# Ranking minibinder variants against a MarR family regulator

The target is a transcriptional regulator of the MarR family.

Target sequence: MNPNIEFSIKTAQAYNAVCKPLCQELGLSQTALDILLFLANNPDYKTARDIVEVRHIKANLVSMNVDKLVQEGYLERYAVASDRRKTKLLCTGKADPIIRKGRVVQNAFFKRLLDHVEPADQEVFFRTMELIGKNLDEIIKENA

Starting binder sequence: DDDDSPDSVAGRLRRIGRAWIPTAKLVSRAAREEAGSDDEDEISAAVLRAYDSGLGSFLVALLRIV

Modelled complex:
């Protein structure tokens, strides 16, 4: 198996495994939980298309779970006045406890990803990513 | 709580993943063009091919959680 594809599959499997008790408690599919957390964590991205493009979840699966989340009162749809074909999604107050619990699970998962990575190596990693970002900002600014 | 702070492991990883979102959208659109169909399995395979590197796989992993 391709090692890079294997890494992506393992990440999804591990993340689903840690989410499973919460999904069972709440009566939600993994995809439903993913949608709520994505919208809550990324307020600049509010459409089903954003979820499909960013999370790489199949469009039909996103559509089905959005419909169910709206029916159950966790999401609302609203139309964009300038383009009525664009529907934006908003998490309702009913979703707040789910989002709060889901973020606890996500945070724990992120910490476990770095288990056994020495603190110095973690800091080198994060600082390197920040420096690359600053260099990209300079390149963009110089070519604006 | 401290696990939600921007300086936490989770906060720093979310920031990395969130910074990649515009690129992820471009990759997804390019993969849809490459597949030349509405078959979501073919599109998904094209997305994974676009990220076929050690760094690319790590970024896809973050994007699945952001």
């Amino acid at each position: 198996m391709n090692p890079n594809i294997e890494f992506s599959i393992k990440t999804a499997q591990a993340y689903n495994a840690v989410c499973k008790p919460l999904c069972q408690e709440l009566g939600l599919s993994q995809t439903a939980l993913d949608i709520l957390l994505f919208l809550a964590n990324n307020p600049d991205y509010k459409t089903a298309r954003d979820i499909v493009e960013v999370r790489h979840i199949k469009a039909n699966l996103v559509s089905m779970n959005v419909d169910k989340l709206v029916q159950e009162g966790y999401l609302e749809r609203y139309a964009v006045a300038s383009d009525r074909r664009k529907t934006k999604l908003l998490c309702t107050g009913k979703a707040d406890p789910i989002i709060r619990k889901g973020r606890v699970v996500q945070n724990a998962f992120f910490k476990r990803l770095l288990d056994h990575v020495e603190p110095a190596d973690q800091e080198v990693f994060f600082r390197t990513m920040e420096l690359i970002g600053k260099n990209l900002d300079e390149i963009i600014k110089e070519n604006a | 709580d401290d696990d939600d702070s921007p300086d936490s492991v989770a906060g720093r990883l979310r920031r990395i993943g969130r910074a990649w979102i515009p690129t992820a959208k471009l990759v997804s659109r390019a993969a849809r063009e490459e597949a030349g169909s509405d078959d979501e399995d073919e599109i998904s395979a094209a997305v994974l091919r676009a990220y076929d590197s050690g760094l690319g796989s790590f970024l896809v992993a973050l994007l699945r959680i952001v």

All structures and mutation effects described here come from computation, and none from experiment.

## 1. Arg12→Phe/Asp52→Leu

Arg12→Phe/Asp52→Leu ranks far worse than the starting binder, which remains the incumbent. Arg12, in binder helix 1, forms a salt bridge with target Glu123 and rests against Phe126, while binder loop residue Asp52 hydrogen-bonds to target Asn2 and Asn4. Hydrophobic replacements cannot make those polar interactions. That is a plausible cause, but the mutant has no reliable modelled pose to inspect.

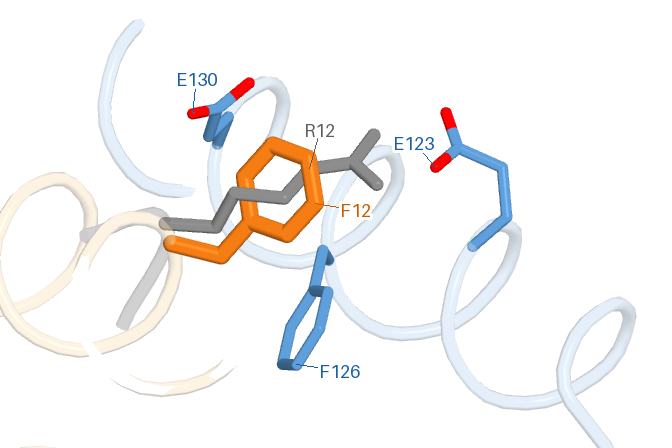
Arg12→Phe, with the old side chain in gray, the new one in orange, and target Glu123, Phe126 and Glu130 in blue. In every panel, a dashed line is a polar contact in that particular model; a bond that most other predictions lack is treated as absent in the text.

## 2. Asp4→Gln/Asp52→Tyr

The calculation disfavors Asp4→Gln/Asp52→Tyr. In the incumbent, loop residue Asp4 pairs with target Arg103 and hydrogen-bonds to Asn107. Glutamine gives up the charge, and tyrosine may be too bulky to reproduce Asp52's bonds. The complex is too uncertain to confirm either idea.

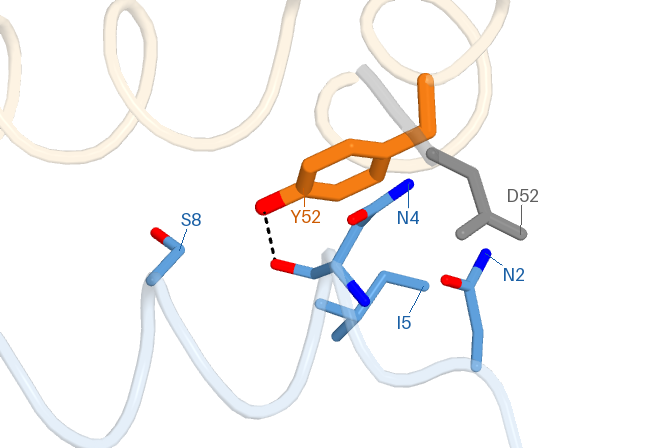
Asp52→Tyr beside target Asn2, Asn4, Ile5 and Ser8.

## 3. Ala10→Ile/Asp52→Met

Ala10→Ile/Asp52→Met is predicted to diminish binding. Ala10 in binder helix 1 sits against target Asn107 and Phe110, where a branched side chain might crowd the interface. Again no dependable pose emerges, and because all three designs so far replace Asp52, its loss is a shared suspect.

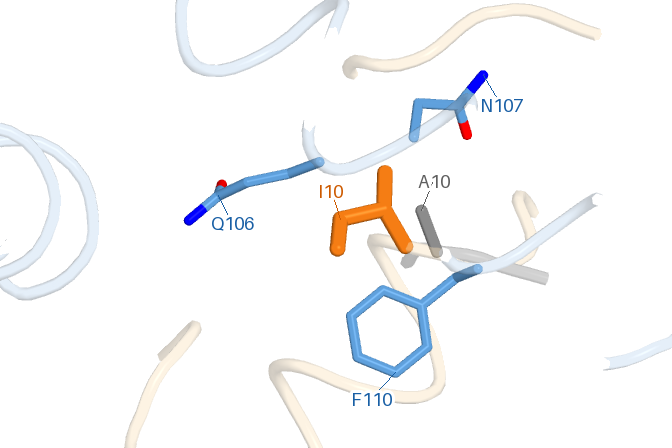
Ala10→Ile beside target Gln106, Asn107 and Phe110.

## 4. Tyr51→Asn/Ile65→Gln

Tyr51→Asn/Ile65→Gln ranks about level with the incumbent and is not kept. Position 51 in binder helix 2 makes no lasting contact with either side chain. Ile65 in helix 3 lies against target Tyr15, Phe109 and Phe110, and bonds through its backbone to Gln106. Glutamine retains only Tyr15 and Phe110, but new contacts elsewhere, including binder Trp20 against target Met129, may compensate.

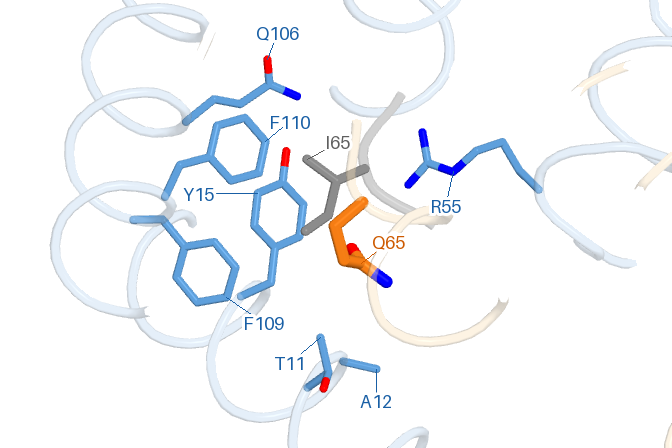
Ile65→Gln among target Tyr15, Gln106, Phe109 and Phe110.

## 5. Arg18→Gln

Arg18→Gln leaves the ranking essentially unchanged, so the incumbent stays. Arg18 in binder helix 1 only grazes target Asn41 and Asn42, whereas glutamine's amide hydrogen-bonds to the Asn41 backbone and to Asn42. Packing shifts elsewhere, such as binder Val9 leaving target Phe110, may offset the new bonds.

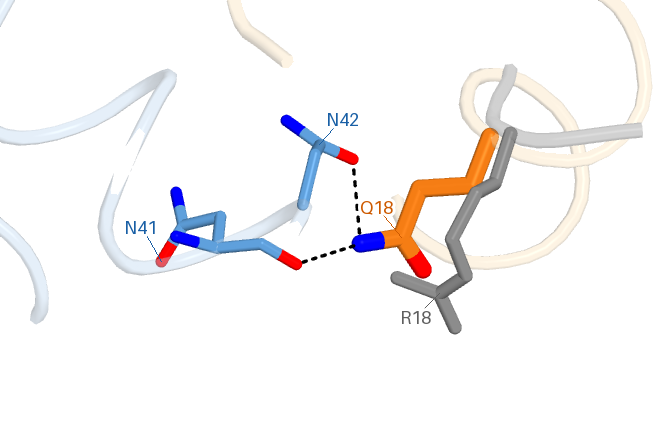
Arg18→Gln beside target Asn41 and Asn42.

## 6. Arg12→Asp/Leu63→Val

With Arg12→Asp/Leu63→Val, the design ranks worse. Aspartate puts a negative charge where binder Arg12 pairs with target Glu123. Leu63 in binder helix 3 bonds through its backbone to target Arg55, and valine, a poorer helix former, could disturb that geometry. Without a trustworthy pose, both explanations remain conjecture.

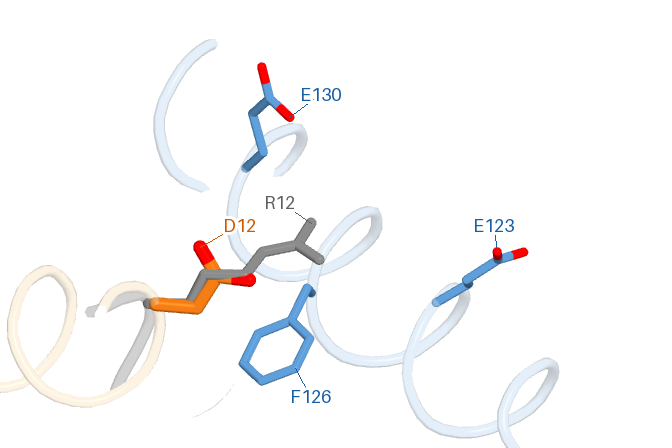
Arg12→Asp near target Glu123, Phe126 and Glu130.

## 7. Ser28→Tyr/Val60→Tyr

Ser28→Tyr/Val60→Tyr ranks far better and becomes the incumbent. Ser28 in binder helix 1 reaches only target Glu53, hydrogen-bonding to its backbone, while tyrosine trades that bond for packing across Val52, Glu53 and His56. In binder helix 3, Val60 hardly reaches target Ser8, but tyrosine lies against both Ser8 and His56. The rings probably fill underused space around His56, although their separate contributions are unknown.

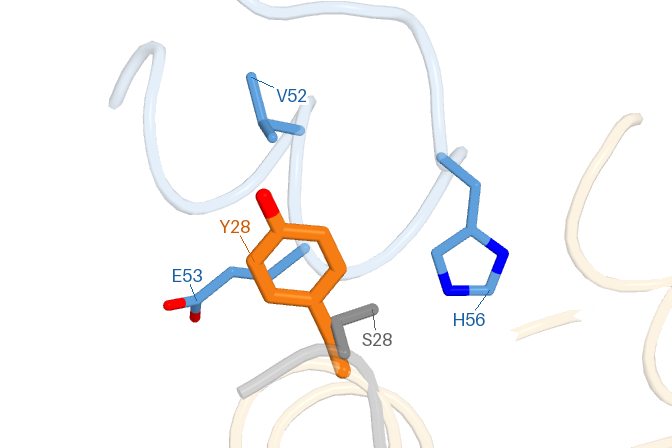
Ser28→Tyr beside target Val52, Glu53 and His56.

## 8. Arg18→Asp/Ile21→Gln

Arg18→Asp/Ile21→Gln, both in binder helix 1, roughly ties with the new incumbent and is set aside. Asp18 merely brushes target Asn42. Binder Gln21 preserves isoleucine's packing against target Tyr45 and Val54 and adds a hydrogen bond to Asn42. Any gain may be cancelled by the lost salt bridge between binder Lys25 and target Glu53.

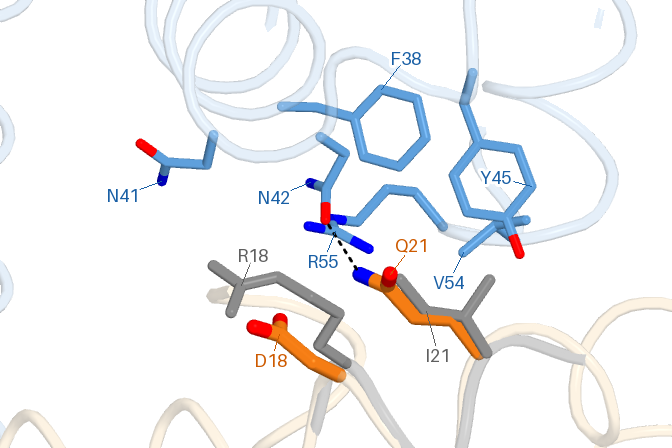
Ile21→Gln and Arg18→Asp near target Asn41, Asn42, Tyr45 and Val54.

## 9. Val9→Met/Tyr60→Glu

Predicted binding diminishes with Val9→Met/Tyr60→Glu. Met9 in binder helix 1 keeps valine's contact with target Leu114 and also reaches Lys111. Binder Glu60 hydrogen-bonds to target Ser8 and His56 but stops packing against Ser8. Those bonds may be a poor exchange for a broad aromatic surface, though the methionine could also be responsible.

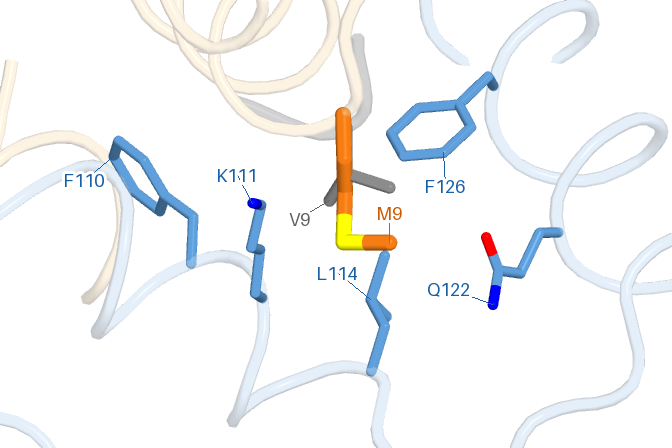
Val9→Met near target Phe110, Lys111 and Leu114.

## 10. Asp3→Ser/Arg18→Gln

The calculation favors Asp3→Ser/Arg18→Gln, and both mutations are carried forward. In the binder's opening loop, Ser3 gives up aspartate's salt bridge to target Lys111, stays against Asn107 and gains a backbone hydrogen bond to it. Binder Gln18 again bonds to target Asn41 and Asn42. Its neutral result in design 5 points toward Ser3 or the combination, but that earlier binder lacks Tyr28 and Tyr60, so the credit stays unassigned.

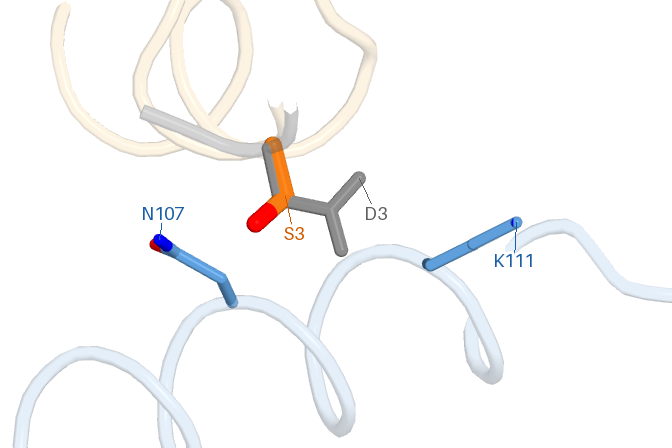
Asp3→Ser beside target Asn107 and Lys111.

## 11. Leu13→Phe/Lys25→Arg

Leu13→Phe/Lys25→Arg, both in binder helix 1, ranks worse. Leu13 nestles among target Phe110, Leu114 and Phe126, and phenylalanine reaches Leu113 and Phe125 as well. Binder Arg25 keeps lysine's salt bridges to target Asp50 and Glu53 but leaves Val54. Either larger side chain may shift the fit, as binder Tyr60 and Arg64 also lose interactions.

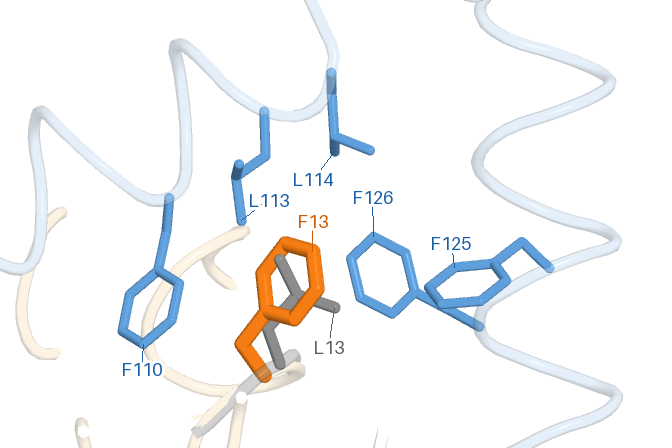
Leu13→Phe among target Phe110, Leu113, Leu114, Phe125 and Phe126.

## 12. Ser57→Lys

Ser57→Lys makes no appreciable difference to the ranking and is not adopted. Ser57 in binder helix 3 touches target Asn4, while lysine instead lies against Phe7 and forms a salt bridge with Glu6. Binder Asp52 meanwhile loses its bond to target Asn2, so the changes may balance out.

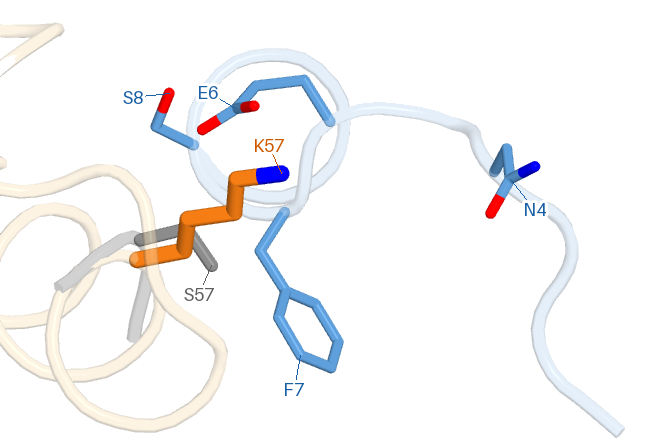
Ser57→Lys near target Asn4, Glu6, Phe7 and Ser8.

## 13. Lys25→His/Val47→His

Lys25→His/Val47→His is disfavored by the calculation. Binder His25 replaces the salt bridges to target Asp50 and Glu53 with hydrogen bonds, and a mostly neutral ring probably suits this acidic patch less well. In binder helix 2, His47 adds a hydrogen bond to valine's contact with target His56, but binder Tyr28 loses its hold on that same residue.

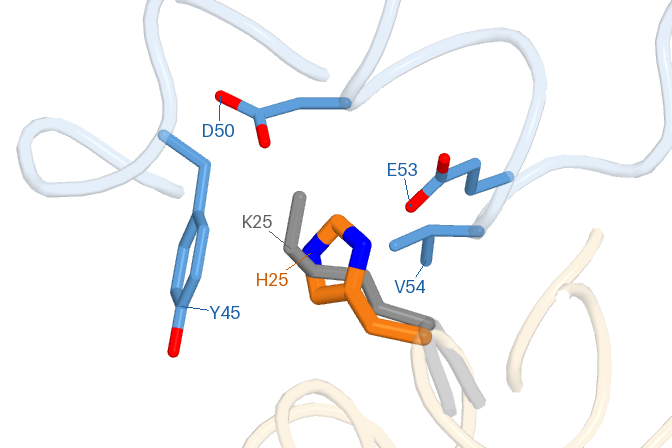
Lys25→His beside target Tyr45, Asp50, Glu53 and Val54.

## 14. Arg12→Ala/Lys25→Glu

Arg12→Ala/Lys25→Glu is expected to diminish binding. Binder Ala12 still touches target Phe126 but cannot pair with Glu123. Binder Glu25 still lies against target Tyr45 and Val54, but brings a negative charge close to Asp50 and Glu53. Since the packing survives at both sites, electrostatics is the likely explanation.

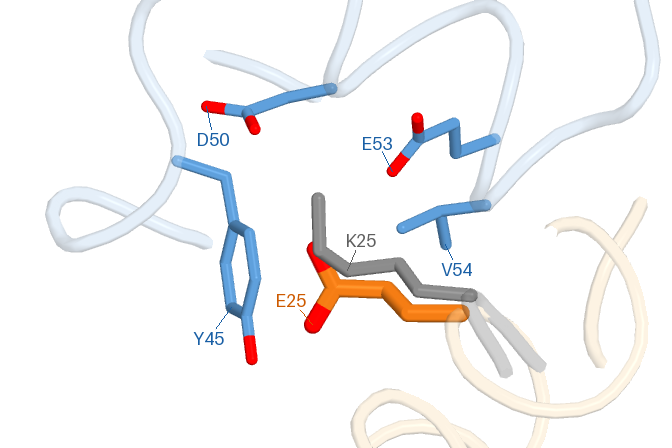
Lys25→Glu beside target Tyr45, Asp50, Glu53 and Val54.

## 15. Leu13→Ile/Lys25→Arg

Leu13→Ile/Lys25→Arg ranks worse than the incumbent. Binder Ile13 meets the same hydrophobic target residues as leucine, and Arg25 retains lysine's packing and salt bridges. Binder Arg64 loses a bond to the target Val54 backbone, but the contacts at the mutated positions do not explain the result.

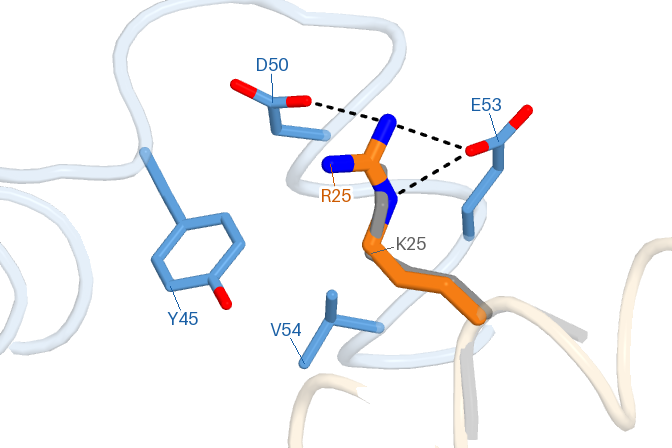
Lys25→Arg near target Tyr45, Asp50, Glu53 and Val54.

## 16. Lys25→Arg/Ser57→Thr

The calculation also disfavors Lys25→Arg/Ser57→Thr. Binder Arg25 keeps the salt bridges but lifts away from target Tyr45 and Val54. Binder Thr57 gains a bond to the target Asn4 backbone and contact with Phe7. Arg25 is common to designs 11, 15 and 16, suggesting that lysine's shape matters along with its charge, although arginine is never tested alone.

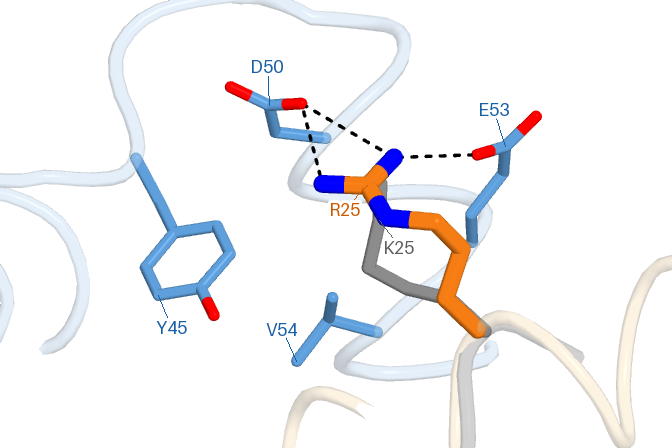
Lys25→Arg with target Tyr45, Asp50, Glu53 and Val54.

## 17. Gly54→Pro

Gly54→Pro is predicted to boost binding and joins the incumbent. Gly54 in binder helix 3 makes a backbone hydrogen bond to target Asn4, which proline only skims. Binder Tyr60 and Arg64 lose hydrogen bonds too, so contacts do not account for the gain. Proline restricts the backbone and may steady the beginning of this helix.

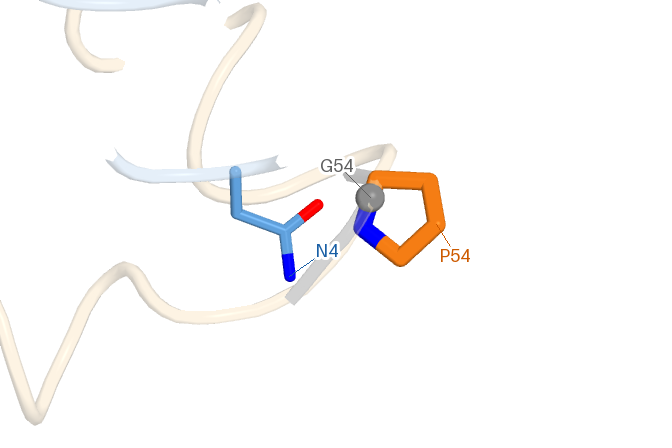
Gly54→Pro beside target Asn4.

## 18. Arg29→Leu/Asp52→His

The Arg29→Leu/Asp52→His design ranks worse. Arg29 in binder helix 1 forms a salt bridge with target Glu53, despite the like charge of Arg49 nearby, and leucine scarcely reaches Glu53. Binder His52 makes no stable contact in place of aspartate's bonds to target Asn2 and Asn4. Either polar loss could explain the drop.

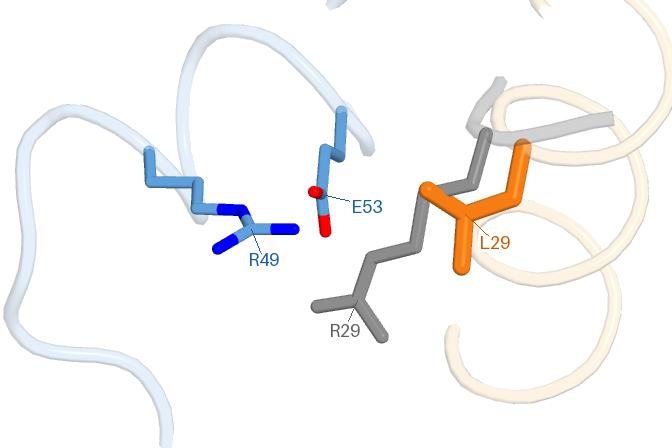
Arg29→Leu near target Arg49 and Glu53.

## 19. Ile21→Glu/Val47→Asn

Ile21→Glu/Val47→Asn diminishes predicted binding. Binder Glu21 still meets target Tyr45 and Val54, but puts a charge on a largely nonpolar surface, which may be harder to accommodate than the neutral glutamine of design 8. Binder Asn47 swaps packing against target His56 for a hydrogen bond, which may also cost something.

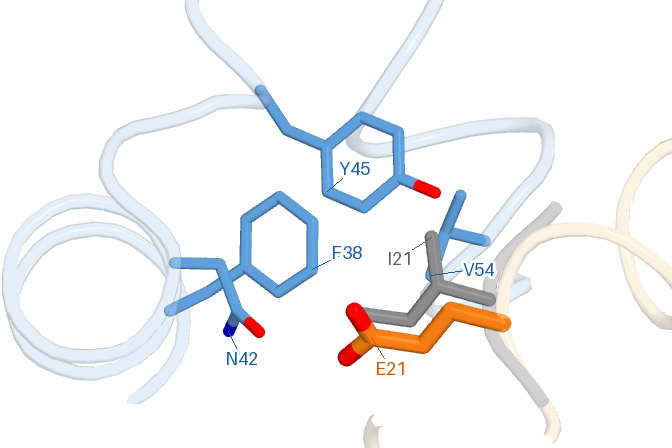
Ile21→Glu near target Phe38, Asn42, Tyr45 and Val54.

## What the predictions favor

Design 17 is the best overall and ranks far better than the start. It carries Asp3→Ser/Arg18→Gln/Ser28→Tyr/Gly54→Pro/Val60→Tyr, and its interface is modelled with confidence.

Final binder sequence: DDSDSPDSVAGRLRRIGQAWIPTAKLVYRAAREEAGSDDEDEISAAVLRAYDSPLGSFLYALLRIV

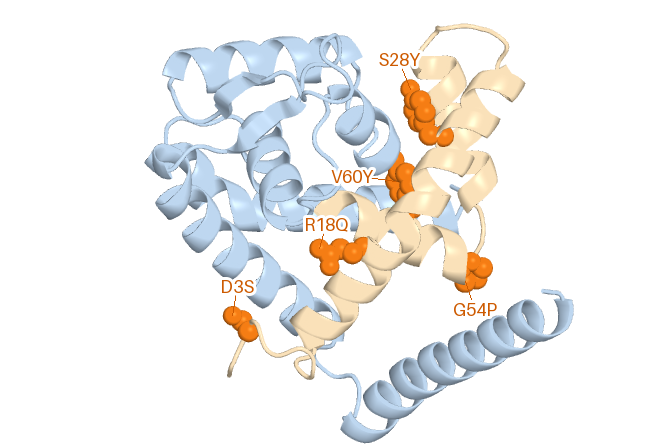
The final complex, with the target in pale blue, the binder in pale orange, and side chains that differ from the start as orange spheres.

The predictions favor broad packing around target His56. Binder Tyr28 and Tyr60, introduced together, give the largest gain, and Val47 touches the same histidine. Binder Val9, Ala10, Leu13 and Ile16 supply aliphatic cover for target Phe110, Leu114, Phe125 and Phe126. Proline is favored at binder position 54, as is the polar pair Ser3 and Gln18. Positions 21 and 65 appear to tolerate glutamine, and 57 tolerates lysine.

The favored designs also complement the target's polar patches: binder Arg12 faces target Glu123, binder Lys25 and Arg29 face the acidic Asp50 and Glu53 patch, and binder Asp4 faces target Arg103. Binder Asp52 bonds to target Asn2 and Asn4, and every design replacing it ranks worse, as does every design replacing Arg12 or Lys25.

The changes to avoid are therefore replacing those three residues, even Lys25 with arginine, and trading packing at binder positions 47 or 60 for hydrogen bonds. These cautions rest on paired mutations, so each is an inference. Across the series, added contacts do not reliably bring better predicted binding.